Q: The target is a sporulation protein from Eubacteriales, with this sequence: MLEKANGKERGTMTERYRVTIQSQMGPREGVLALSYQGSYITGSLDLVGYVNTVQGVQAADGTLHLFHPIQTVVSTIPCETVLSLYAGRLRGTSTSKSARMQWDGTLIRREPQEESSL

The starting design is a 65-residue minibinder: SSVEERAERPYRAAERQIRRLAGGNPAKARAGIANLKELWPSMRKVLLEVLREERRRREEEERSQ

The predicted pose of the binder on its target:
């Protein structure tokens, strides 16, 4: 496959997804940005204007295991989020101590990672 | 480097990212690092599983030659 032949050249790749997360207080919309370095993932989850750091791993079956905080009304809590990606769509679930939330989303763009312009 | 050593590098990268996003606010950095420490055992477990599976597949390919 072409991706296999170009793996090292594509080591830093960024994808952005518009996501909806079904919380107990209703849907929350945001943007998930993911950068891939082999199986390791870094990124951000922007919900209601707060940017949370995302770390993760892409499993051999292609699913993503993401680890990030999420803000509730009263606290910031850790989440593990497992996502499947297919044909520009994403679906999955977040699990925290007290909640299980469904995710749905669509790809906005795929691009090489940009360097900071400072 | 061993599989275990490879698994520890993402932790340091995550710490750096968290401090950068905290923008010099020590309370924000502390909160972000505490969250990372809470999630790290679960993340490390998945990462080790991925790295072991990659090694297993490579060994199977070598046996097929």

A: All the structures and outcomes discussed here are computed predictions, and none has been measured in an experiment.

Q: The first step makes three replacements in the binder's second helix. Do M43->F, V46->I and V50->L compromise recognition of the target?

A: Yes, predicted recognition is severely compromised. In the starting design, binder M43 lies against target Y40, Q55, G56 and F67, while V46 meets target H65 and V50 meets target V57 and A59. The variant cannot be placed reliably on the target. Enlarging three side chains on one helical face may crowd the interface, but no single replacement can be blamed. The starting design remains the template, the best design so far, on which each step builds.

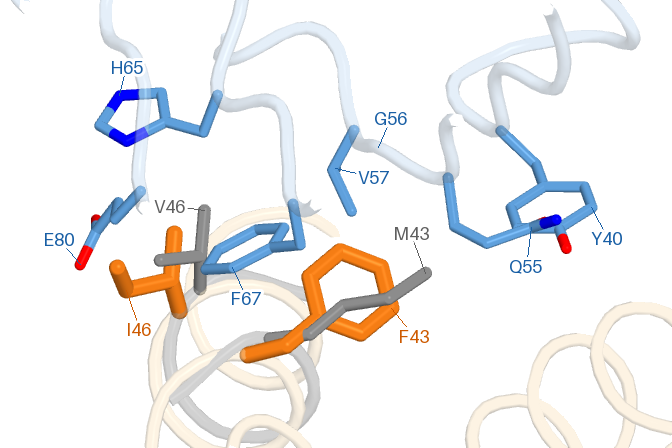
M43->F and V46->I are laid onto the earlier pose near target Y40, H65 and F67, with old side chains gray, new ones orange and target residues blue. Dashes in these pictures mark polar contacts in a single prediction; the text goes by what most predictions agree on, which may be fewer bonds.

Q: Is L21->I, in the first helix, deleterious to binding?

A: Yes, it is predicted to be deleterious. Binder L21 rests on target T53, whereas isoleucine only grazes it, and binder V50 also loses target A59. Isoleucine branches closer to the backbone, which may shorten its reach here. Leucine stays.

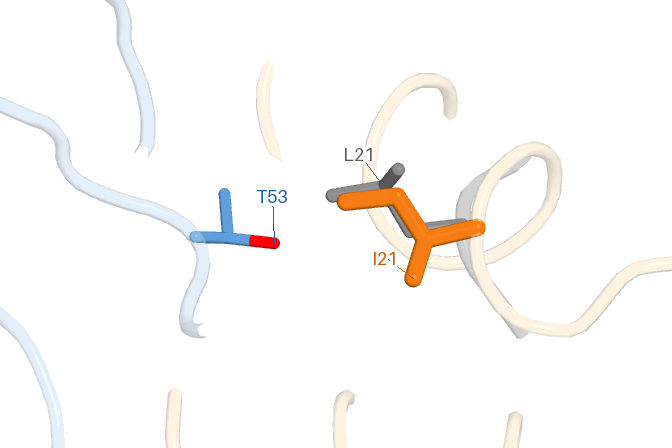
L21->I is shown beside target T53.

Q: How does a variant with A14->Y and Q17->N, both in the first helix, fare against the template?

A: It fares far worse in the predictions and is dropped. Binder A14 sits against target Q55. Binder Q17 touches target T53 and hydrogen-bonds to Q55 and the backbone of G43. The variant has no dependable pose. Tyrosine may be too big for the space alanine occupies, though this step does not separate the two replacements.

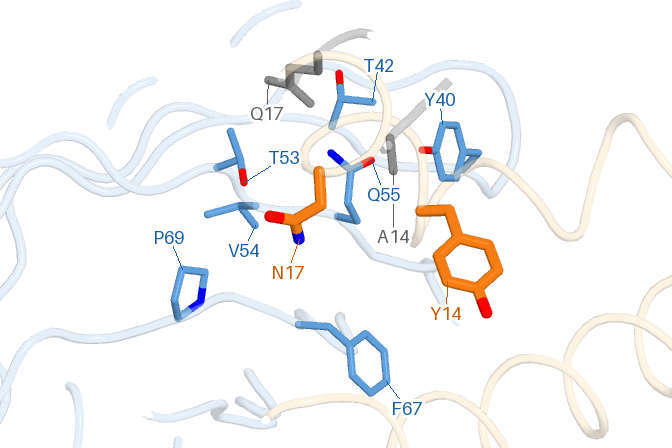
A14->Y and Q17->N are laid onto the earlier pose near target T42, T53 and Q55.

Q: Does P10->W, in the first helix, lose or gain affinity?

A: It loses predicted affinity, so proline stays. Binder P10 lies against target Y40 and makes a backbone hydrogen bond with it. Tryptophan keeps the contact without the bond, and binder M43 loses touch with Y40 too. The large ring may disturb how both helices settle around that tyrosine.

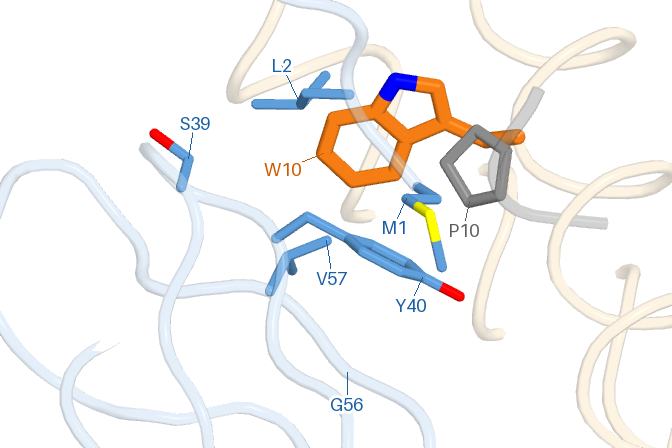
P10->W is shown with target S39, Y40 and V57.

Q: Does Q17->F compromise recognition?

A: Yes, modelled recognition is compromised, and the template stands. Phenylalanine leans on target T42 and G43 but gives up glutamine's hydrogen bonds and its contact with T53. A new contact between binder R20 and target L118 does not make up the difference. This polar patch probably suits an amide better than a ring with no hydrogen-bonding groups.

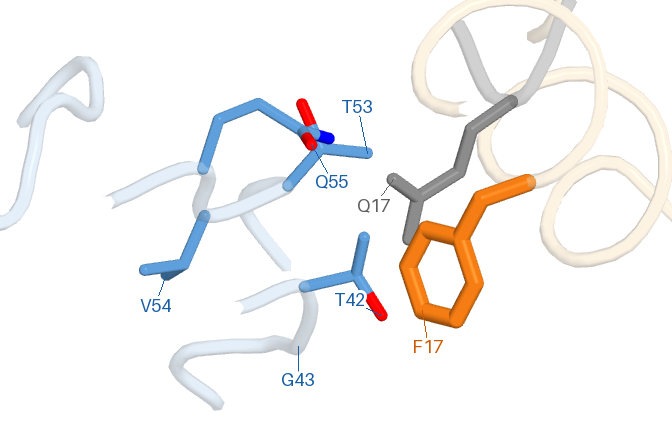
Q17->F is shown with target T42, G43, T53 and Q55.

Q: Is M43->F together with R58->W, both in the second helix, deleterious to binding?

A: No, the pair is predicted to be advantageous, and this variant becomes the template. Binder F43 keeps methionine's contacts with target Q55, G56 and F67, though not Y40. Glycine has no side chain, so G56 plausibly leaves room for a flat ring beside F67. Binder position 58 makes no lasting target contact before or after, but its share of the gain cannot be ruled out.

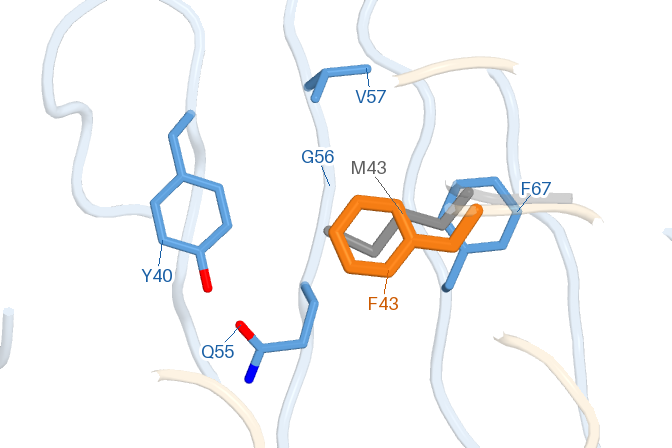
M43->F is shown with target Y40, Q55, G56 and F67.

Q: How does F43->A fare against this new template?

A: It is computed to fare far worse. With the ring that covered target Q55, G56 and F67 cut back to a methyl group, no reliable pose emerges. This suggests that a large hydrophobic side chain here anchors the interface. F43 is kept.

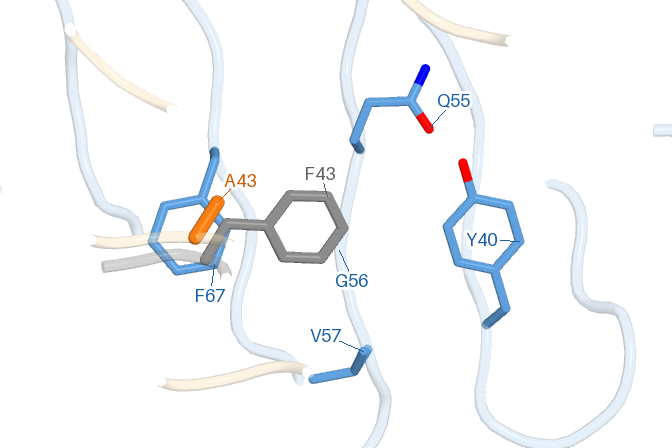
F43->A is shown with target Q55, G56 and F67.

Q: Does Q17->N on its own lose or gain affinity?

A: Neither gain nor loss is predicted, so glutamine stays. The shorter amide keeps the hydrogen bond to the backbone of target G43 and touches T42, while letting go of T53 and Q55. Elsewhere, binder L36 reaches target Q55, binder S42 and V46 reach target F67, and binder N35 loses target P78. This tolerance points toward A14->Y as the earlier problem, although the template has since changed.

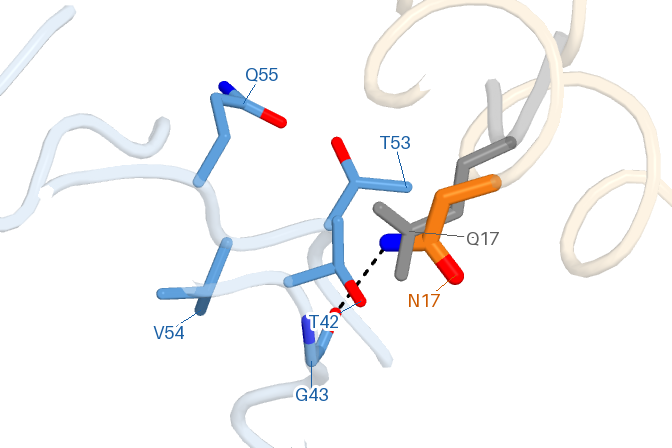
Q17->N is shown with target T42, G43, T53 and Q55.

Q: Do P10->F and Q17->H compromise recognition?

A: Yes, recognition is expected to suffer, and neither is kept. Binder F10 still touches target Y40, and binder H17 target T53, but both positions lose their hydrogen bonds. Binder V46 also loses target V57. Those losses may outweigh a new salt bridge between binder E38 and target K97.

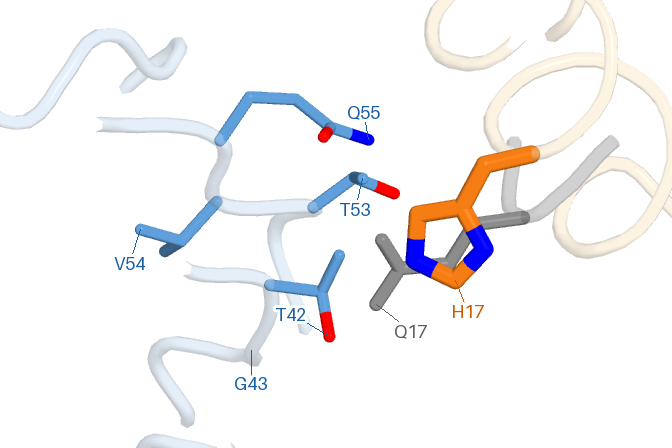
Q17->H is shown with target G43, T53 and Q55.

Q: Are R16->V in the first helix and R57->T in the second deleterious to binding?

A: Yes, they are deleterious in the predictions, so both arginines stay. Binder position 16 has no stable target contact either way, and R57 only brushes target A60, which threonine does not. Small shifts elsewhere do not readily explain the result. One possibility is that valine and threonine, both beta-branched, support a helix less well than arginine.

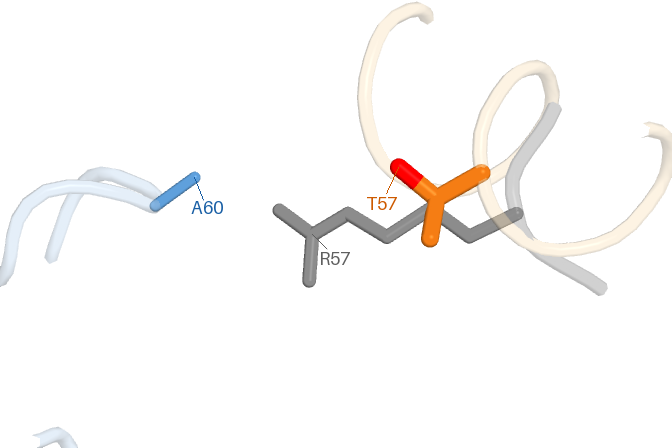
R57->T is shown near target A60.

Q: How does the variant with L39->A and F43->M, in the second helix, fare?

A: It is predicted to fare far worse, with no trustworthy pose, and is discarded. In the template, binder L39 nestles against target F67, H68 and P78, next to the patch under binder F43. Methionine at 43 supports a pose in the starting design, so losing the leucine is the likelier cause, though the two may act together.

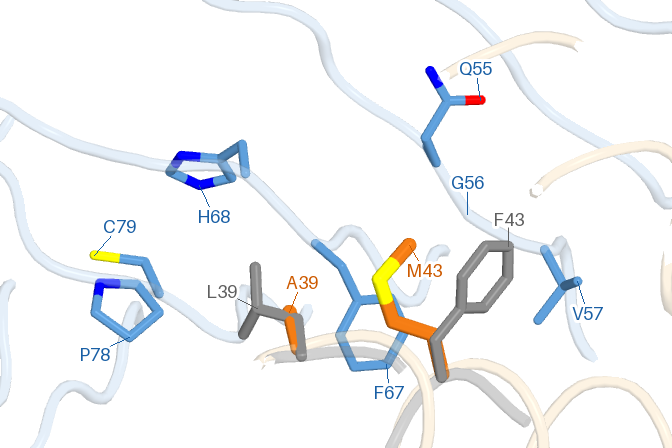
F43->M and L39->A are laid onto the earlier pose near target G56, F67, H68 and P78.

Q: With I18->V and L21->I in the first helix and L47->A in the second, does the binder lose or gain affinity?

A: Its predicted affinity is about the same, and the template is unchanged. Binder V18 keeps the contact with target T53 and adds a backbone hydrogen bond to it. Binder I21 holds target V51 and T53 but loses N52. Where binder L47 pressed on target V57, alanine only skims V57 and Y40. The whole pose shifts: binder S42 and V46 gain target F67 and binder F43 gains target Y40, while the first helix loses hydrogen bonds to Y40 and Q55. These changes may roughly cancel.

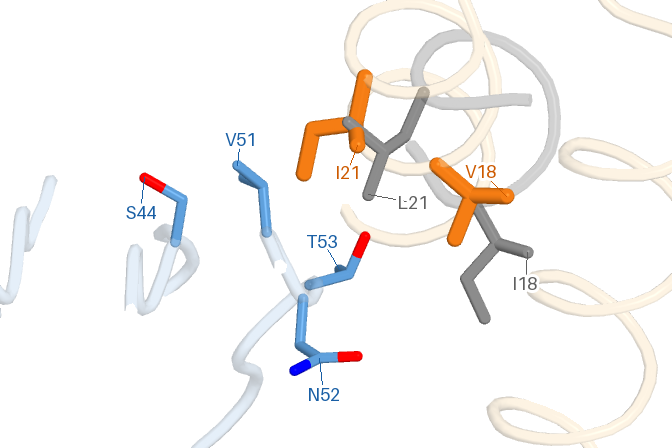
L21->I and I18->V are shown with target V51, N52 and T53.

Q: Does L47->A alone compromise recognition?

A: Yes, predicted recognition is badly compromised, so L47 stays. Alanine again hardly reaches target V57. Despite some new contacts elsewhere, binder P10 loses its hydrogen bond to target Y40, binder A13 loses Y40 as well, and binder N35 loses target P78. Leucine's bulk seems important, and the accompanying replacements in the previous step apparently compensate for its absence, perhaps through the shifted pose.

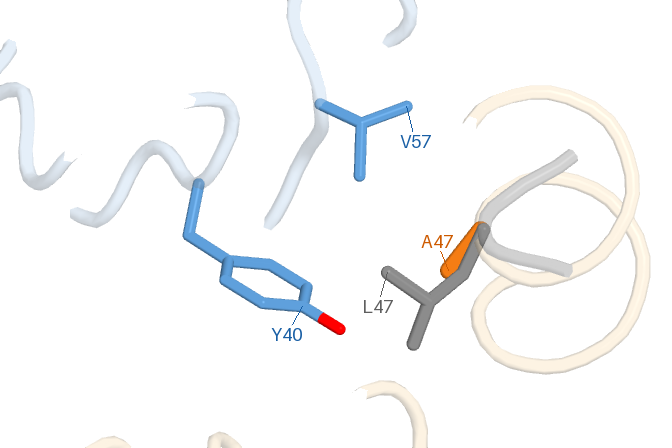
L47->A is shown with target Y40 and V57.

Q: Is N35->M, in the second helix, deleterious to binding?

A: No, it is predicted to be advantageous, and it joins the template. Asparagine touches target P69 and P78, and methionine keeps both while extending to T76 and I77. Binder S42 and V46 also gain target F67, and binder F43 gains target Y40. A longer, flexible, nonpolar side chain probably matches this largely hydrophobic patch better than a short amide does.

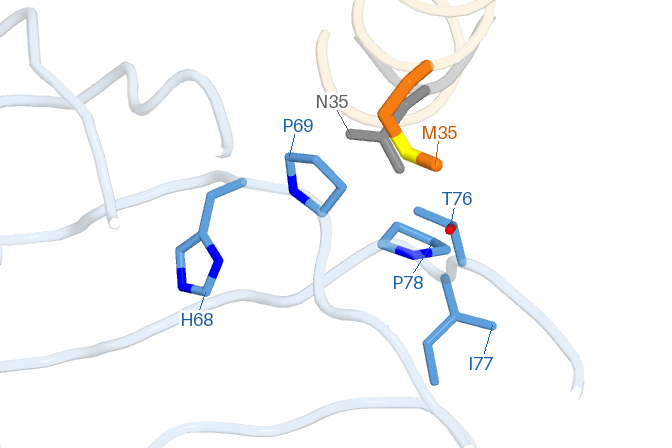
N35->M is shown with target P69, T76, I77 and P78.

Q: How does a variant combining P10->R and Q17->N with S42->R, in the second helix, fare?

A: It fares better in the predictions, and all three enter the template. Binder R42 keeps serine's contact with target F67 and adds a salt bridge to target E80. Binder R10 lies against target Y40 without the backbone hydrogen bond, and binder N17 gives up glutamine's hydrogen bonds, only grazing target T53 and Q55. Binder A13 and F43 lose target Y40, and binder I18 loses target T53. Given those losses, the new charge pair is a plausible source of the gain, but it is not tested alone.

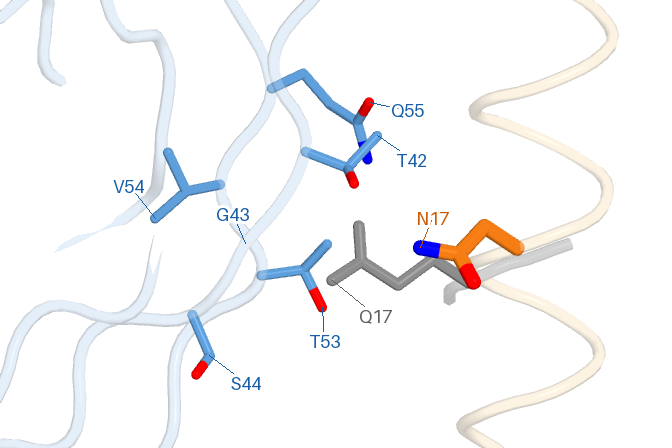
Q17->N is shown with target G43, S44, T53 and Q55.

Q: Does V46->Y, in the second helix, lose or gain affinity?

A: It loses a great deal of predicted affinity, so valine stays. Both side chains meet target V57, H65 and F67. The variant even adds a hydrogen bond from binder R10 to target Q37 and a contact from binder F43 to target Y40, so the contacts do not explain the loss. Tyrosine may fit only with strain where valine sits comfortably.

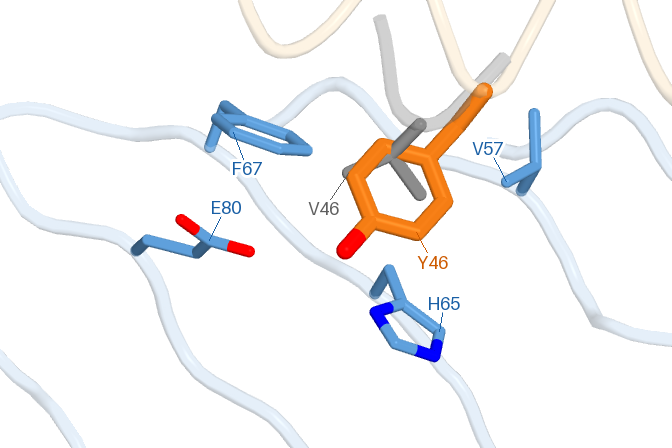
V46->Y is shown with target V57, H65, F67 and E80.

Q: Do R20->L in the first helix and E38->L in the second compromise recognition?

A: No, modelled recognition is essentially unaffected, and the pair is not carried forward. Binder position 20 has no persistent target contact with either side chain. Binder L38 settles onto target P78, which glutamate only brushed, but the pair brings no net benefit.

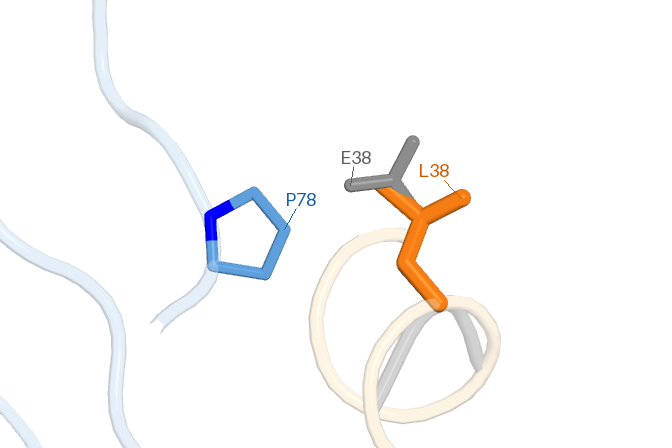
E38->L is shown beside target P78.

Q: Which design is best overall?

A: It carries P10->R, Q17->N, N35->M, S42->R, M43->F and R58->W. It is predicted to bind far better than the starting design, with a confidently modelled interface. Its sequence is: SSVEERAERRYRAAERNIRRLAGGNPAKARAGIAMLKELWPRFRKVLLEVLREERRRWEEEERSQ

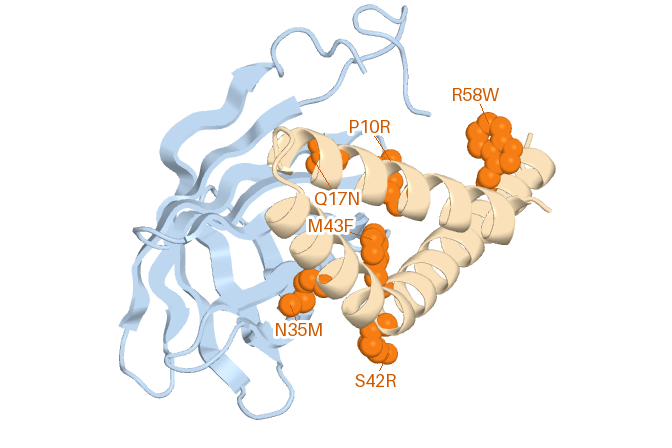
The whole final complex shows the target in pale blue and the binder in pale orange, with side chains that differ from the start as orange spheres.

Q: What does this target want from a binder?

A: The predictions favor a hydrophobic face on the second helix, laid across the target's strands. Its core is a large side chain at binder 43, phenylalanine in the best design, over target Q55, G56 and F67. Flanking it are leucine at 39 against target F67, H68 and P78, and leucine at 47 against target V57. Methionine suits binder 35, covering target P69 and T76 through P78, while compact valines serve at 46 and 50.

Around that core, the favored design pairs binder R42 with target E80 and hydrogen-bonds binder E54 to target S39. The first helix contributes R10 against target Y40 and a small A14 against target Q55, and either amide is tolerated at 17.

The predictions argue against alanine at binder 43, uncompensated alanine at 47, tyrosine at 46, tryptophan at 10, phenylalanine at 17 and isoleucine alone at 21. Alanine at 39, tyrosine at 14 and beta-branched residues at 16 and 57 also look unfavorable, though they appear only in combinations.